# Fitting a minibinder to the loops of a zinc/iron-chelating domain

How can a helical binder grip a surface made mostly of loops? This site, on a zinc/iron-chelating domain-containing protein from Myxococcota, mixes nonpolar proline and phenylalanine rings with charged side chains and exposed backbone. A partner has to cover the rings without leaving polar groups buried and unpaired.

Target sequence: MTLPVLDERIEARARSTREAHPWWPCANGCDLCCRSLPRLPEMTAAEWERLRDAIDALPADVREAIRTRTDEAPFAGPLTCPMLDRERGSCLVYEARPIVCRTYGFYAERDAGLHCNQVTLAVEDNDRDGTVVWGNGETIADDMKPFGEVISLRTWMNR

Starting minibinder, 85 residues: DELIDKLFKLFEKVFKNHPEELEKFKKFFKENVKTYARRYPGLSDEELLMFMFGVFMEENGLNEDPEFRELYKEIDRKLRKRFNQ

All structures and changes in binding described here are computed predictions, unconfirmed by measurement. Each mutant is made from, and compared with, the best design so far, called the template. Mutated positions always belong to the binder.

## R to V at position 80

Does this mutant show enhanced predicted affinity over the template?

Result: No, greatly diminished. In the template, R80 on helix 4 hydrogen-bonds to the backbone of target A73 and rests against target F75, despite the nearby positive charge of target R154. With valine, no reliable binding arrangement emerges. Its side chain cannot make that bond, and its branched shape may also suit the helix poorly.

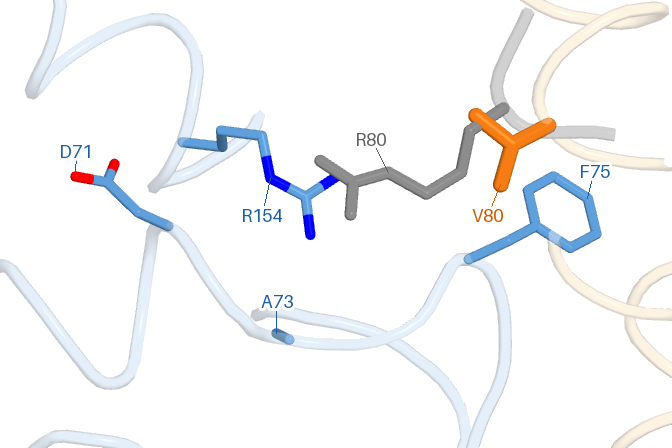
R to V at position 80, with the old side chain in gray, the new one in orange, and target D71, A73, F75 and R154 in blue. These views use one predicted model apiece and draw its polar contacts as dashes; some don't hold up in repeat predictions, and the text doesn't count them.

## P to R at position 41, E to D at 47, E to L at 58

Are these mutations expected to increase affinity for the target?

Result: No; a large decrease is expected. Template P41 touches target L114, E47 forms a salt bridge with target R39, and E58 grazes target P78. The mutant cannot be placed with confidence. The shorter aspartate may strain the salt bridge, but its effect cannot be separated from the others.

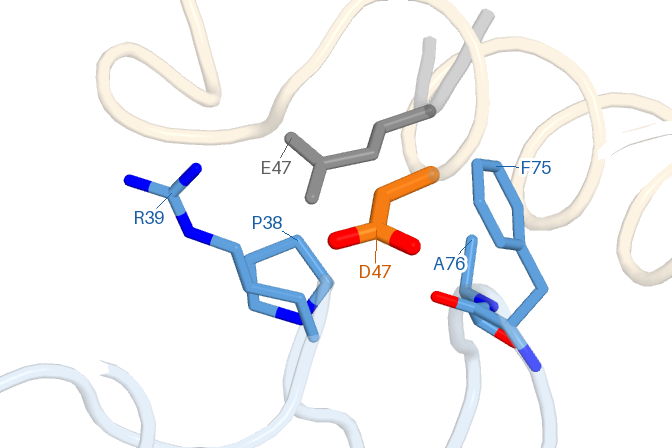
E to D at position 47, laid onto the template's pose, with target P38, R39, F75 and A76.

## R to S at position 80, F to A at 83

Is this pair likely to strengthen binding?

Result: No, it probably weakens it. Both smaller residues still touch target F75, but position 80 loses its bond to target A73, and binder M50 and Q85 lose contact with F75. New hydrogen bonds from binder Y72 and D76 to the target backbone apparently fail to compensate. Because this mutant keeps a defined pose without R80, losing arginine may not fully explain the valine result.

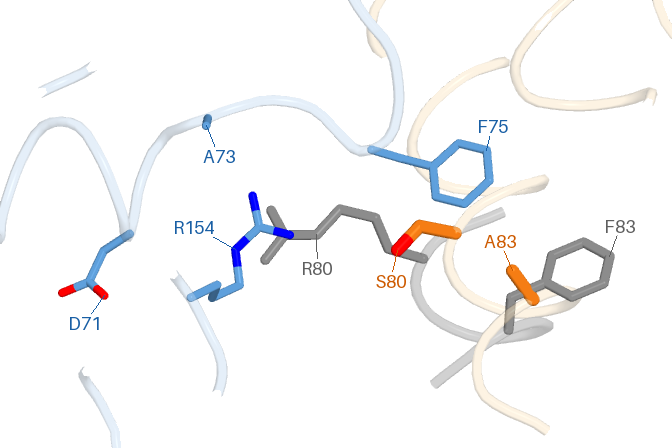
R to S at position 80 and F to A at 83, with target D71, A73, F75 and R154.

## L to E at position 43, F to L at 51, Y to L at 72

If you tried these mutations, what outcome for binding would you anticipate?

Result: A steep predicted decline. Template L43 lies against target P38 and R39, F51 covers target P38, G77 and P78, and Y72 skims the loop around target A76. The mutant has no dependable pose. Adding a charge and removing aromatic rings could each disturb this largely nonpolar patch.

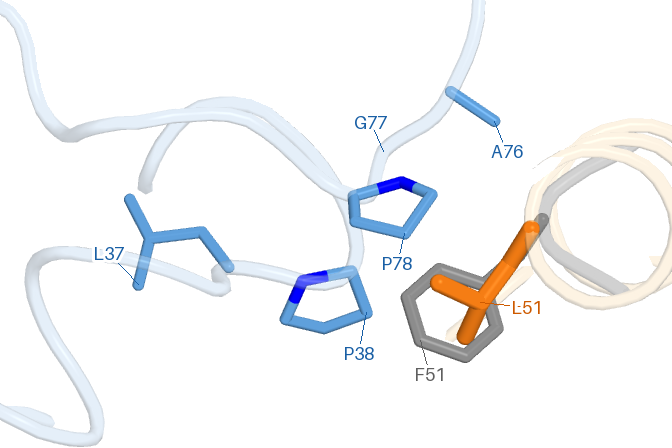
F to L at position 51, laid onto the template's pose, with target L37, P38, A76, G77 and P78.

## L to R at position 43, D to V at 76

Would these mutations make the binder better?

Result: Probably not; it looks far worse. Its position on the target becomes uncertain. Arginine at 43 would bring a positive charge beside target R39. Template D76 touches target P74 and hydrogen-bonds to the backbone of target F75, a bond that valine's side chain cannot form. Either mutation could be responsible.

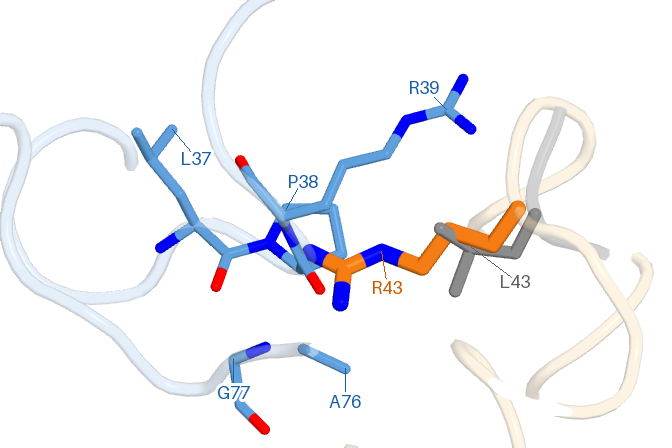
L to R at position 43, laid onto the template's pose, with target L37, P38, R39, A76 and G77.

## P to Q at position 41, F to Y at 51, R to N at 80

Does this mutant show enhanced computed affinity over the template?

Result: No, sharply diminished. No trustworthy pose remains, so explanations rest on the old contacts. Glutamine may loosen the binder loop that meets target L114, tyrosine adds a hydroxyl near target P38 and P78, and asparagine is probably too short to reach the backbone of target A73.

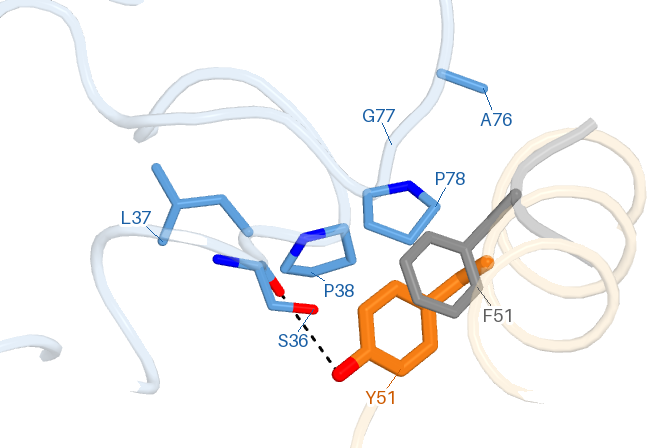
F to Y at position 51, with target S36, L37, P38, A76, G77 and P78.

## Y to V at position 40, F to W at 83

Is this pair expected to increase affinity?

Result: No; a large decrease is expected. In the template, Y40 leans on target P38 and F83 on target F75, whereas the mutant finds no convincing placement. Valine may cover too little of the proline, or tryptophan may be too bulky beside F75.

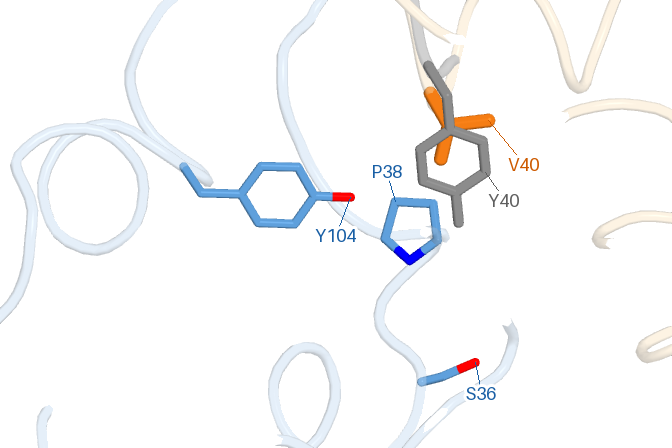
Y to V at position 40, with target S36, P38 and Y104.

## L to I at position 43, F to W at 51, D to A at 76

Are these mutations likely to strengthen binding?

Result: No, they probably weaken it. The mutant's contacts cannot be assigned reliably. Isoleucine and tryptophan remain hydrophobic but reshape the surface that meets target P38, while alanine gives up the side-chain bond to the backbone of target F75. Poorer fit and lost hydrogen bonding are both plausible causes.

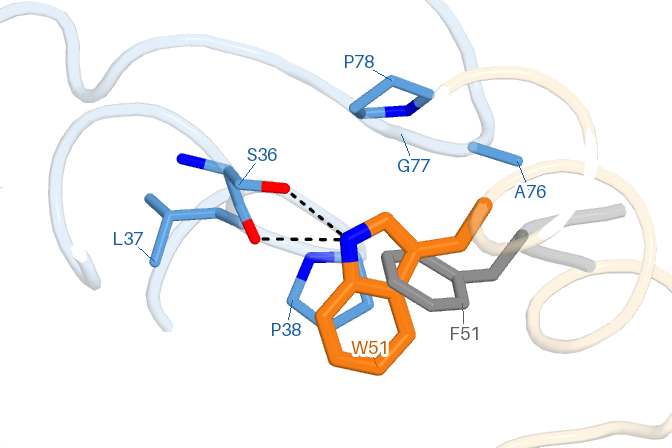
F to W at position 51, with target S36, L37, P38, A76, G77 and P78.

## Y to F at position 40

If you tried this mutation, what would you anticipate for binding?

Result: A predicted improvement, and the mutant becomes the template. Both rings sit against target P38, so the contacts alone do not explain the gain. Only the hydroxyl is removed, which suggests that a wholly nonpolar ring is easier to bury here.

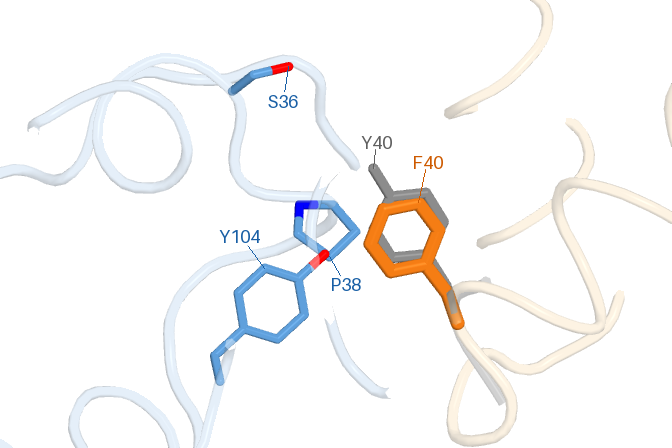
Y to F at position 40, with target S36, P38 and Y104.

## E to Q at position 58, D to N at 76

Would these mutations make the binder better?

Result: Probably, yes, and both join F40 in the template. Q58 settles against target P78, which E58 only brushes. N76 keeps the aspartate's contacts, adds packing against target F75, and hydrogen-bonds to the backbone of target A76. Elsewhere, binder Y72 gains a bond to the backbone of target G77 and R80 reaches target P74, although M50 draws away from target F75 and A76.

An amide can donate as well as accept hydrogen bonds and costs less to bury than a carboxylate, which may suit this exposed backbone. Neither mutation can take the credit alone.

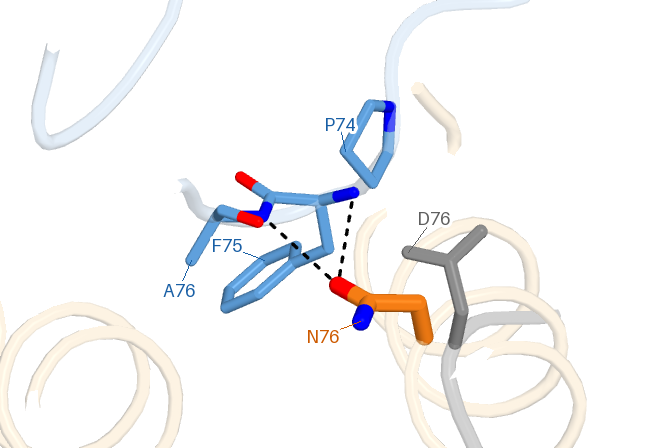
D to N at position 76, with target P74, F75 and A76.

## M to I at position 50, N to D at 63, L to M at 79

Does this mutant show enhanced modelled affinity over the template?

Result: Yes, enhanced, and all three mutations are carried forward. Where M50 only skims the target, I50 on helix 3 restores packing against target F75 and A76. Position 79 touches F75 before and after, and position 63 makes no lasting target contact in either form. The restored packing is a reasonable explanation, though no mutant isolates it.

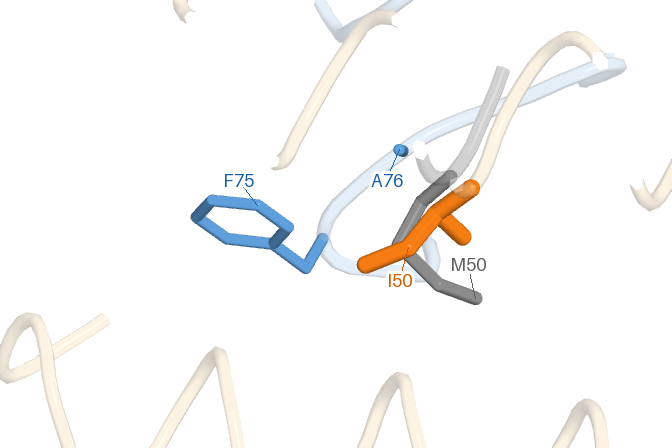
M to I at position 50, with target F75 and A76.

## E to R at position 47, V to E at 55, R to Q at 80

Are these mutations expected to increase affinity?

Result: No; a large decrease is expected. R47 gains a bond to the backbone of target F75, but replaces the salt bridge to target R39 with a meeting of like charges. E55 presses a charged side chain against target P78. Q80 hydrogen-bonds to target R154, yet loses the arginine's bonds to the backbone of target D71 and A73 and its contact with target P74. The new bonds apparently cannot offset these combined costs.

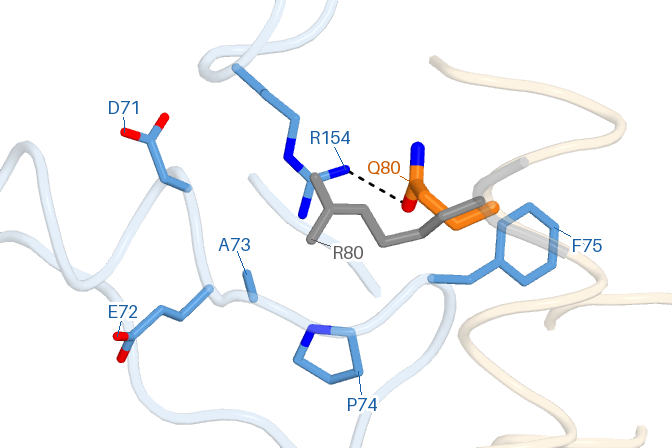
R to Q at position 80, with target D71, E72, A73, P74, F75 and R154.

## P to Y at position 41, G to Q at 42, N to M at 76

Is this combination likely to strengthen binding?

Result: No, it probably weakens it severely. No well-defined complex is predicted. Template P41 meets target L114 and the backbone of G42 bonds to target R39, perhaps through a turn that depends on proline and glycine. Methionine also cannot reproduce the bonds from N76 to the backbone of target F75 and A76.

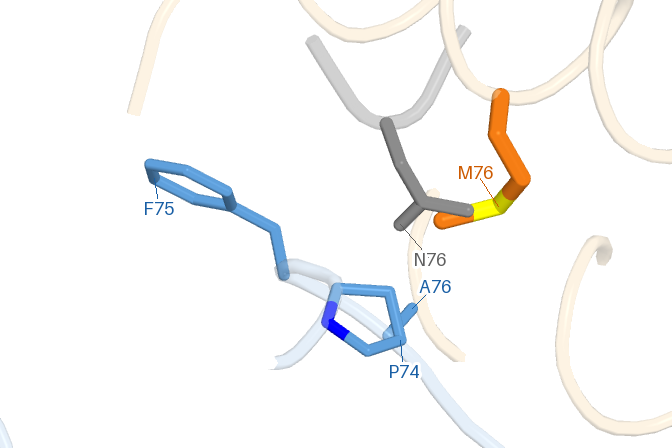
N to M at position 76, with target P74, F75 and A76.

## R to Q at position 38, F to M at 83

If you tried this pair, what outcome for binding would you anticipate?

Result: A predicted decline. Q38 still touches target A112, and M83 still touches target F75. The losses appear elsewhere: binder R39 leaves target N117, and binder Q85 loses its contact with F75 and its bond to target R154. Either mutation may act by shifting its neighbours.

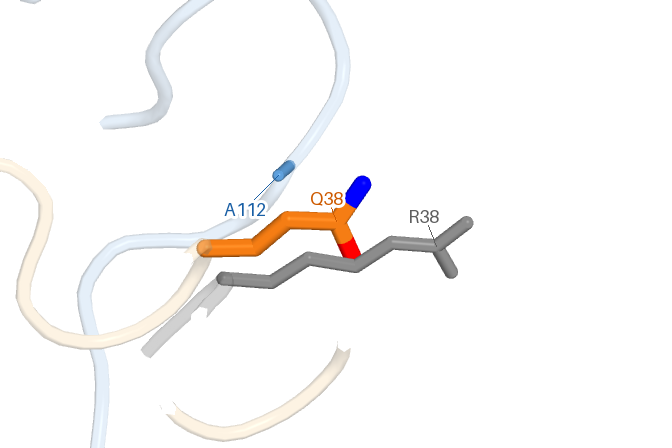
R to Q at position 38, with target A112.

## T to M at position 35

Would this mutation make the binder better?

Result: Probably not; it looks about the same, and the template keeps T35. Neither residue at this helix 2 position makes persistent contact with the target, which fits a neutral outcome.

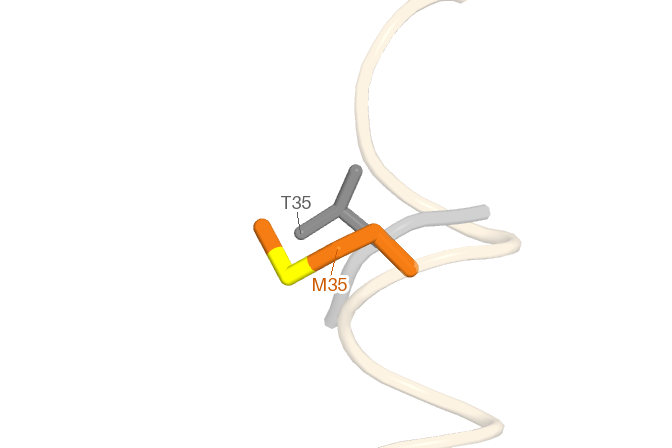
T to M at position 35, with no target residue close enough to be drawn.

## What this target wants from a binder

The best design overall carries Y to F at position 40, M to I at 50, E to Q at 58, N to D at 63, D to N at 76 and L to M at 79. It is predicted to bind far better than the starting design, with a confidently modelled interface.

Final sequence: DELIDKLFKLFEKVFKNHPEELEKFKKFFKENVKTYARRFPGLSDEELLIFMFGVFMQENGLDEDPEFRELYKEINRKMRKRFNQ

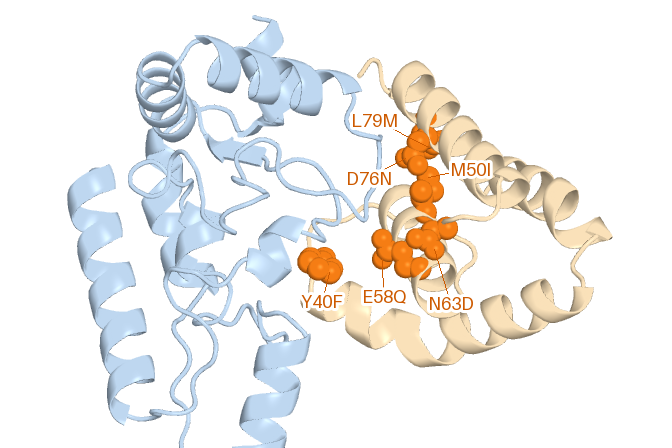
The whole final complex, with the target in pale blue, the binder in pale orange, and side chains that differ from the start as orange spheres.

The predictions favor a nonpolar cradle for target F75, supplied by binder I50, M79 and F83, and close cover for target P38 from binder F40, L43 and F51. Phenylalanine over tyrosine at 40 is the only gain traced to a single mutation; most other preferences are inferred from combinations.

Around this core, they favor side chains that hydrogen-bond to the target's backbone: an amide at 76, tyrosine at 72 and a long arginine at 80. They also favor glutamate at 47 opposite target R39, neutral glutamine at 58 beside target P78, and an intact proline-glycine pair at 41 and 42.

The changes to avoid, judging by the mutants predicted to fare worse, are positive charge facing target R39, charged residues at 43 or 55, nonpolar residues at 76, shorter side chains at 80, and replacement of the phenylalanines at 51 and 83.